The target is small ribosomal subunit protein uS10, from Bilateria.

Target sequence: MSMAEKKPEVPQISAKNWVRITLTAANVKPLEVVSADLIKRAKDQNLRVKGPVRMPTKILRITTRKTPCGEGSKTWDRFQMRIHKRVIDLLSTDEAAQQLKHIYLEPGVNCDVKVAGDA

Starting nanobody, numbered sequentially along the chain: QVQLQESGGGLVQPGGSLRLSCAASGFSNSDIVFGWVRQAPGEGREWVSAIIPLVNAAYYADSVKGRFTIARDNVKNTLYLLMDSLKSDDTAVYYCARADIDEDTMKLEFSYWGQGTQVTVSS

Structure prediction before any mutation:
């Protein structure tokens, strides 16, 4: 007789909302490390976790216009920056999610936390 | 409200240092890029440096890499450009700027120019 699935999963955070954690970075390696650690910590707290979802990499281009000072022999068309993004959803209290945000700032990784209904 | 105020410019000798400051609102918005653009006499605007909160990273044009440092203070909503090892080629009006990320093209077009602060590097 199994324990009957009946024992409800006990993250007893009854005032819980879905919380979306968005991780962004210019480099994939630290982003993967941070996302894995975040998921591990959330599971250790018995939070329901969805993700990580790997969003398409955004490539930002800064169009630098060389001034026409003399000859235009040097043409620098664009500087590119890459934005890698992972999204993790947690069923959590706002306090627990904010604690993860504050603790989890690695160099080069940005963490943004939004709760359901947040505009 | 689009008020950017630059300060910290001045006359400095080659090899000298200056710190530029810019008061800017909305500094923590993840879809906003802040930066510095400069314009030398008789030239168009040239991108100098950018800080991108979305990736928590700073970027520099090759002409200033290793000499300039961009930094931010979210508490004071202040953007800084620390300029070391200044050269005469750095003489320009420096503008604090803001860019929104165009999600369709992913281009950064800087807008929201302040009044500018003059930096003059001469012997």
């Amino acid at each position: 007789m199994s324990m009957a699935e009946k024992k409800p999963e006990v993250p007893q955070i009854s005032a819980k909302n879905w919380v979306r954690i968005t991780l962004t970075a210019a480099n994939v390696k630290p982003l993967e490390v941070v996302s894995a650690d975040l998921i591990k910590r959330a599971k250790d707290q018995n939070l329901r976790v969805k993700g990580p979802v790997r969003m398409p990499t955004k490539i930002l281009r800064i169009t630098t216009r060389k001034t026409p000072c003399g000859e235009g022999s040097k043409t620098w068309d664009r500087f590119q920056m890459r934005i890698h993004k992972r999204v993790i959803d947690l069923l959590s209290t706002d306090e627990a999610a904010q604690q993860l945000k504050h603790i989890y700032l690695e160099p080069g990784v940005n963490c943004d936390v939004k709760v359901a209904g947040d505009a | 409200q689009v008020q950017l105020q630059e300060s910290g410019g001045g006359l400095v000798q080659p090899g000298g240092s200056l710190r530029l400051s810019c008061a800017a609102s909305g500094f923590s918005n993840s879809d906003i890029v802040f930066g510095w653009v400069r314009q030398a006499p008789g030239e168009g605007r040239e991108w100098v440096s950018a800080i991108i909160p979305l990736v928590n990273a700073a970027y520099y044009a090759d002409s200033v890499k290793g000499r300039f440092t961009i930094a931010r203070d979210n508490v004071k909503n202040t953007l800084y450009l620390l300029m070391d090892s200044l050269k005469s080629d750095d003489t320009a009006v420096y503008y604090c700027a803001r860019a929104d990320i165009d999600e369709d093209t992913m281009k950064l077009e800087f807008s929201y120019w302040g009044q500018g602060t003059q930096v003059t590097v001469s012997s």

The structures and binding effects described here, however plausible, are computed predictions and have not been measured.

## Step 1: positions 53 and 55

Applied to the starting nanobody, our first parent sequence, proline 53 to threonine with valine 55 to glutamate is predicted to disfavor binding. Both residues lie in CDR2. Neither design can be placed reliably on the target, so contacts cannot explain the decline.

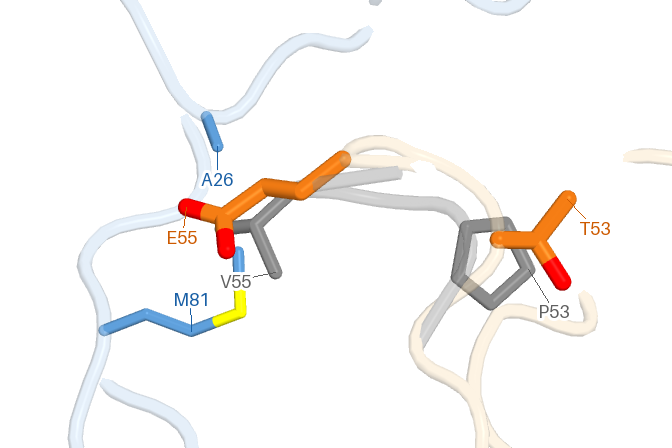
Proline 53 to threonine and valine 55 to glutamate near target Ala26 and Met81, with the old binder laid onto the new pose, old side chains gray, new ones orange and target residues blue. Each close-up shows one of several predicted models, with close polar atoms joined by dashes; a bond that most other predictions lack is treated as absent in the text.

## Step 2: positions 54 and 107

With leucine 54 to tyrosine in CDR2 and lysine 107 to glycine in CDR3, predicted affinity comes out about even with the parent sequence. The binding geometry remains uncertain, and neither mutation is kept.

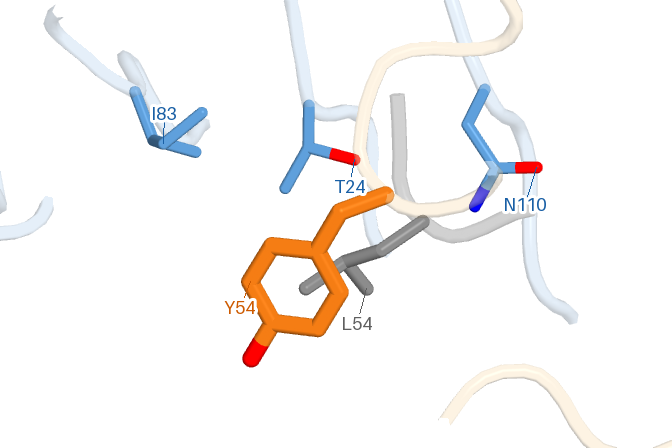
Leucine 54 to tyrosine, beside target Thr24, Ile83 and Asn110.

## Step 3: position 55

The valine 55 to tryptophan variant is one to drop, as it is expected to bind worse. The large indole ring may be hard to accommodate, but there is no dependable pose to check this against.

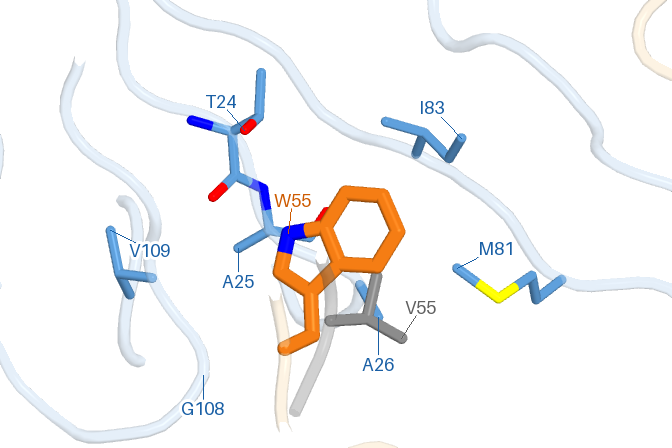
Valine 55 to tryptophan near target Thr24, Ala25, Ala26 and Met81, with the old binder laid onto the new pose.

## Step 4: position 55

Under valine 55 to isoleucine, the modelled interface becomes neither stronger nor weaker. One extra carbon does not settle the pose, and the starting nanobody remains the parent sequence.

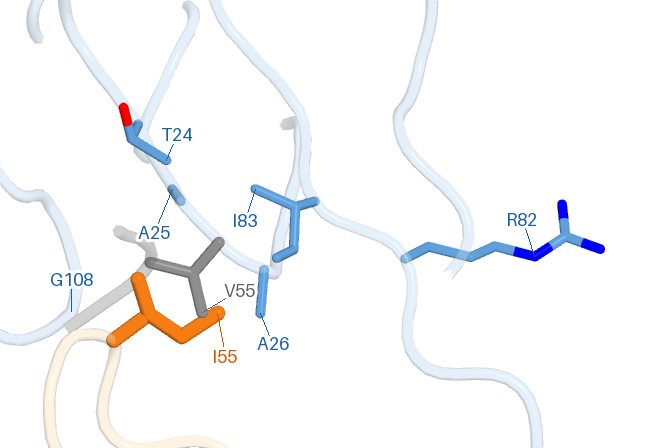
Valine 55 to isoleucine, beside target Thr24, Ala25, Ala26 and Ile83.

## Step 5: positions 53 and 59

Applied together in CDR2, proline 53 to asparagine and tyrosine 59 to tryptophan strongly favor predicted binding, and both enter the parent sequence. A well-defined pose now appears. Binder Trp59 lies against the hydrophobic target residues Ile62 and Phe79, while binder Asn53 only grazes target Asn110. The larger ring may bury more surface, or removing proline may free the loop to fit, but this step cannot separate the two.

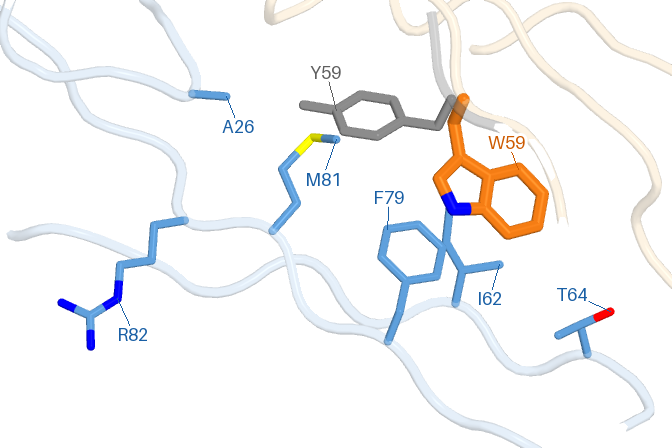
Tyrosine 59 to tryptophan, beside target Ile62, Phe79 and Met81.

## Step 6: positions 55 and 107

With valine 55 to leucine and lysine 107 to arginine, computed affinity comes out far behind the parent sequence. Binder Val55 sits against target Ala25, Ala26 and Met81, whereas leucine meets Thr24 and Ala25. Binder Arg107 gains a hydrogen bond to target Thr63, where lysine has no steady partner.

The pose also shifts. Binder Leu108 engages target Leu60 and Arg61, but binder Trp47 and Leu54 leave target Ile62 and Thr24, respectively. The new contacts apparently fail to repay the lost ones, and the pair is discarded.

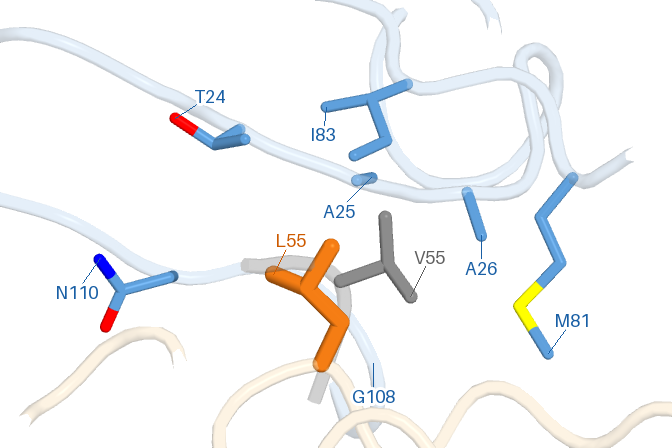
Valine 55 to leucine, beside target Thr24, Ala25, Ala26 and Met81.

## Step 7: positions 32 and 59

The variant with isoleucine 32 to valine and tryptophan 59 to tyrosine shows no real predicted gain or loss and is not kept. Position 32, in CDR1, makes no lasting contact either way. Binder Tyr59 rests on target Met81 in place of Ile62 and Phe79, and binder Glu103 loses a backbone hydrogen bond to target Lys58. Since tryptophan seems dispensable, the gain in step 5 probably owes more to position 53.

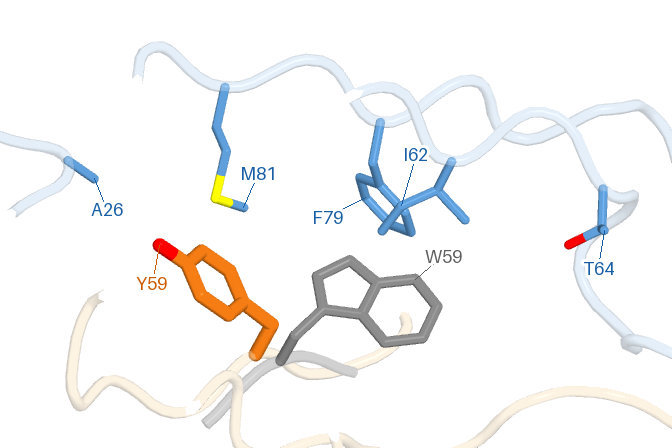
Tryptophan 59 to tyrosine, beside target Ile62, Phe79 and Met81.

## Step 8: position 108

Under leucine 108 to alanine, the interface is predicted to become stronger, and this CDR3 mutation joins the parent sequence. Leucine only brushes target Leu60 and Ile62, whereas alanine makes backbone-to-backbone hydrogen bonds with target Arg61 and Thr63. A smaller side chain probably lets the loop come close enough to pair with this strand.

As the pose adjusts, binder Ser30 hydrogen-bonds to target Asn110 and Asp112. Binder Val33 replaces Trp47 and Trp59 against target Ile62, and binder Ile52 leaves target Leu60.

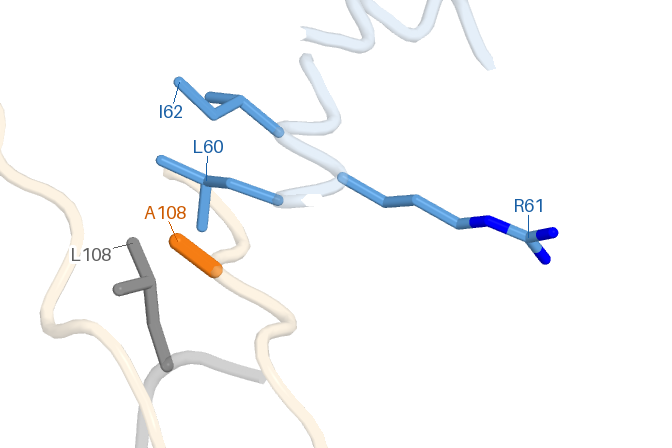
Leucine 108 to alanine, beside target Leu60, Arg61 and Ile62.

## Step 9: positions 56 and 110

Applied to the parent sequence, asparagine 56 to leucine with phenylalanine 110 to arginine strongly disfavors predicted binding. In CDR2, Asn56 hydrogen-bonds to the target loop backbone at Glu106, Gly108 and Val109, while leucine retains only the packing against target Asn110. In CDR3, Phe110 covers target Ile62 and Thr64 and pairs with the Thr63 backbone, while arginine holds no stable contact. Other contacts rearrange too, and either mutation could account for the fall.

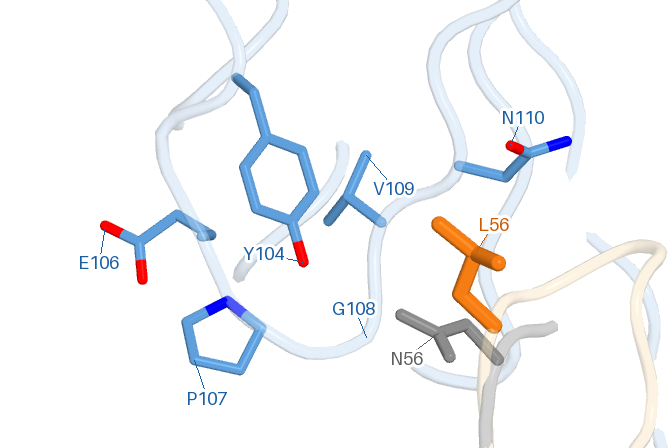
Asparagine 56 to leucine, beside the target stretch from Glu106 to Asn110.

## Step 10: position 56

Set against the parent sequence, the asparagine 56 to tyrosine variant comes out behind in predicted affinity. The ring lies along target Glu106, Pro107 and Asn110, and the backbone bond with Gly108 survives, but the hydrogen bonds to Glu106 and Val109 disappear. Binder Ser30 also loses its bond to target Asn110, and binder Leu54 its packing against target Thr24. Added surface seems a poor substitute for an amide that satisfies exposed backbone.

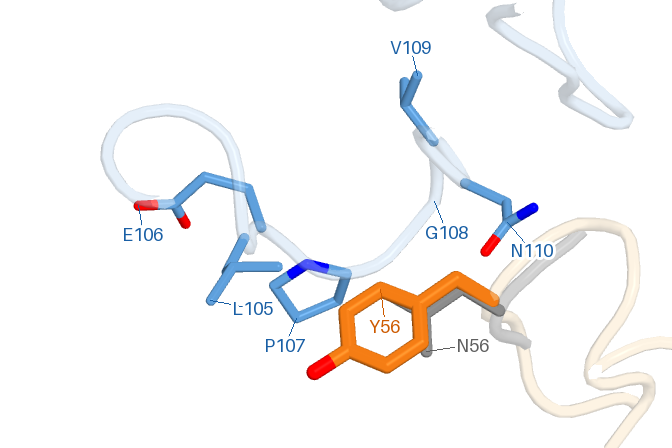
Asparagine 56 to tyrosine, beside target Glu106, Pro107, Gly108 and Asn110.

## Step 11: positions 31 and 59

The variant with aspartate 31 to tyrosine and tryptophan 59 to tyrosine is a keeper: it is expected to bind better and becomes the parent sequence. In CDR1, Asp31 has no consistent partner, and tyrosine just reaches target Lys85. Binder Tyr59 contacts target Phe79 as well as the Met81 that tryptophan touches, and binder Ile52 also gains Phe79. Better packing on this hydrophobic patch may be the reason, although position 31 could contribute.

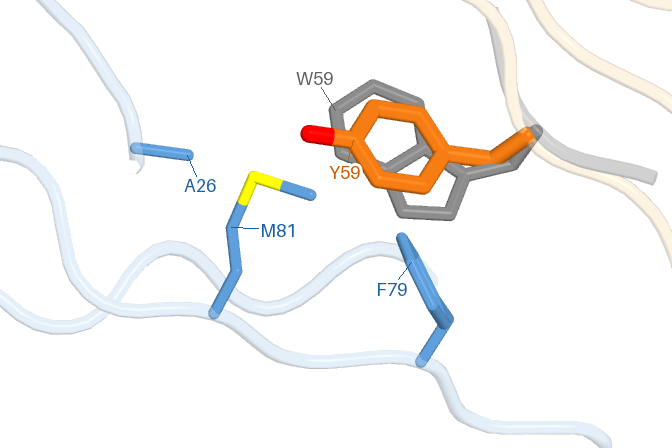
Tryptophan 59 to tyrosine, beside target Ala26, Phe79 and Met81.

## Step 12: positions 53 and 56

Under asparagine 53 to histidine and asparagine 56 to serine, the modelled interface becomes weaker. Binder position 53 skims target Asn110 either way. Binder Ser56 keeps the backbone bond with target Gly108 but loses the hydrogen bonds to Glu106 and Val109. Serine is probably too short to do asparagine's job, though histidine may share the blame.

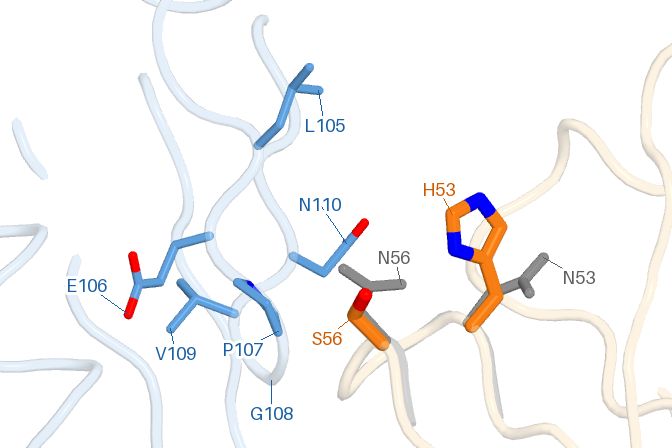
Asparagine 56 to serine and asparagine 53 to histidine, beside target residues Leu105 to Asn110.

## Step 13: position 107

Applied to the parent sequence, lysine 107 to threonine is predicted to be roughly binding-neutral and is not kept. Both side chains make only glancing contact with target Arg61, which suggests that lysine's length and charge matter little here.

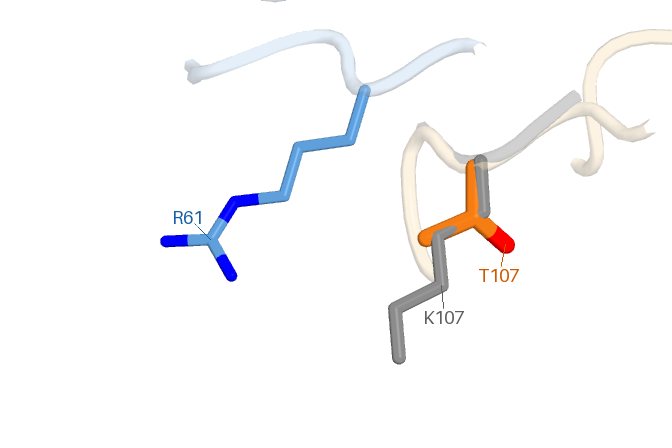
Lysine 107 to threonine, beside target Arg61.

## Step 14: position 52

The computed affinity of the isoleucine 52 to glutamine variant comes out far behind that of the parent sequence. Ile52, in CDR2, nestles among target Ile62, Phe79 and Met81, and with glutamine no reliable pose remains. A polar amide would give up water here and find few hydrogen-bonding partners, a likely cause of the loss.

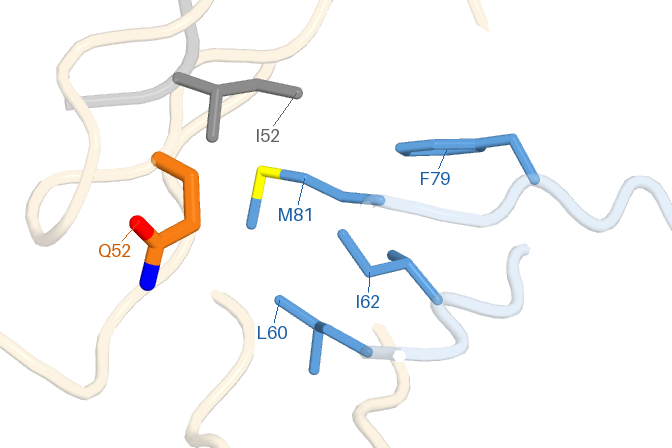
Isoleucine 52 to glutamine, beside target Leu60, Ile62, Phe79 and Met81.

## Step 15: position 52

The isoleucine 52 to tryptophan variant is dropped, with far worse predicted binding. Tryptophan keeps isoleucine's partners and adds target Leu60, while binder Trp47 gains target Trp76. These contacts do not explain the result. The bulky ring may strain the fit, and with step 14 this suggests that both size and hydrophobicity matter.

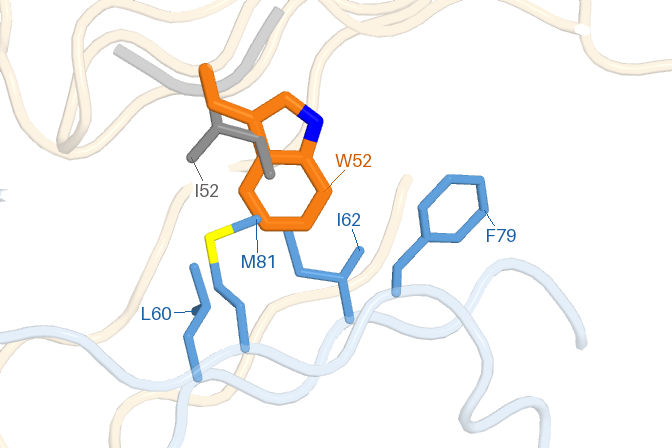
Isoleucine 52 to tryptophan, beside target Leu60, Ile62, Phe79 and Met81.

## Step 16: position 104

Under aspartate 104 to arginine, the interface is expected to become neither stronger nor weaker, so the parent sequence stands. This CDR3 aspartate hardly reaches target Lys58, and arginine finds no regular partner. The position seems too peripheral for even a charge reversal to matter.

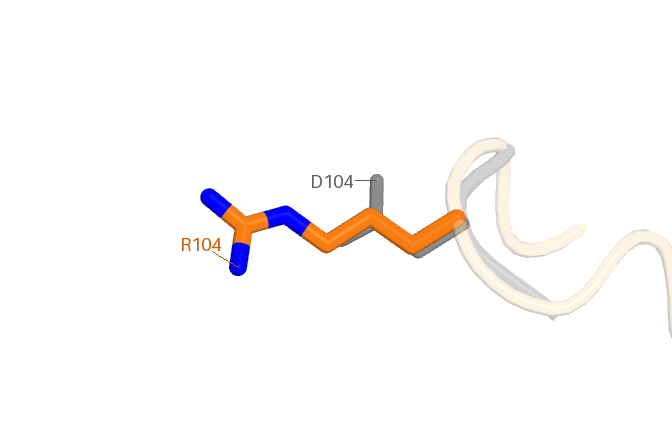
Aspartate 104 to arginine, with no target residue near enough to draw.

## Step 17: position 107

Applied to the parent sequence, lysine 107 to arginine is about neutral for predicted binding and is not kept. Where lysine merely brushes target Arg61, arginine brings a like charge close to it, while binder Trp47 gains contact with target Trp76. This tolerance points toward leucine 55 as the problem in step 6, although the parent sequence and pose differ there.

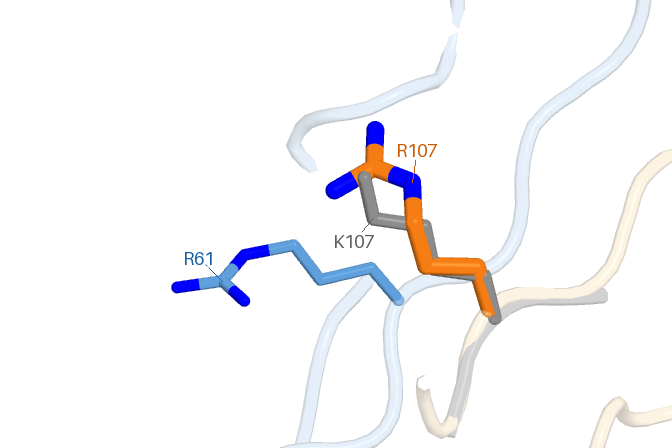
Lysine 107 to arginine, beside target Arg61.

## What the target wants from a binder

The best design in the series comes from step 11: QVQLQESGGGLVQPGGSLRLSCAASGFSNSYIVFGWVRQAPGEGREWVSAIINLVNAAYYADSVKGRFTIARDNVKNTLYLLMDSLKSDDTAVYYCARADIDEDTMKAEFSYWGQGTQVTVSS

It differs from the start by aspartate 31 to tyrosine, proline 53 to asparagine and leucine 108 to alanine. It is predicted to bind far better, with a confidently modelled interface.

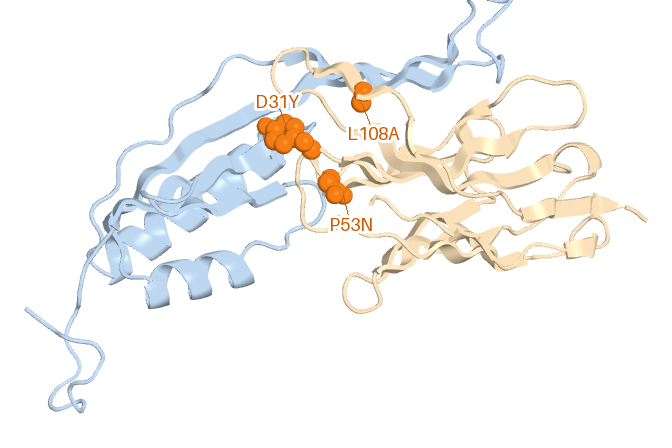
The whole final complex, with the target pale blue, the binder pale orange and side chains that differ from the start as orange spheres.

The predictions favor a CDR2 that fits the target's hydrophobic strand surface. Binder position 52 wants a medium-sized nonpolar side chain, isoleucine, against target Ile62, Phe79 and Met81, supported by an aromatic ring at binder position 59. Binder Leu54 and Val55 extend the packing over target Thr24 to Ala26. Binder position 56 wants asparagine to hydrogen-bond with the target's loop backbone, and asparagine appears preferable to proline at 53.

In CDR3, the predictions favor backbone pairing with target Arg61 and Thr63 through binder Met106, a small Ala108 and Phe110. The methionine and phenylalanine add hydrophobic packing, and binder Glu109 forms a salt bridge with target Arg65. Binder positions 104 and 107 tolerate the single mutations tried. The things to avoid in the binder are polarity or bulk at 52, tryptophan and probably leucine at 55, loss of the amide at 56, and a side chain as large as leucine at 108.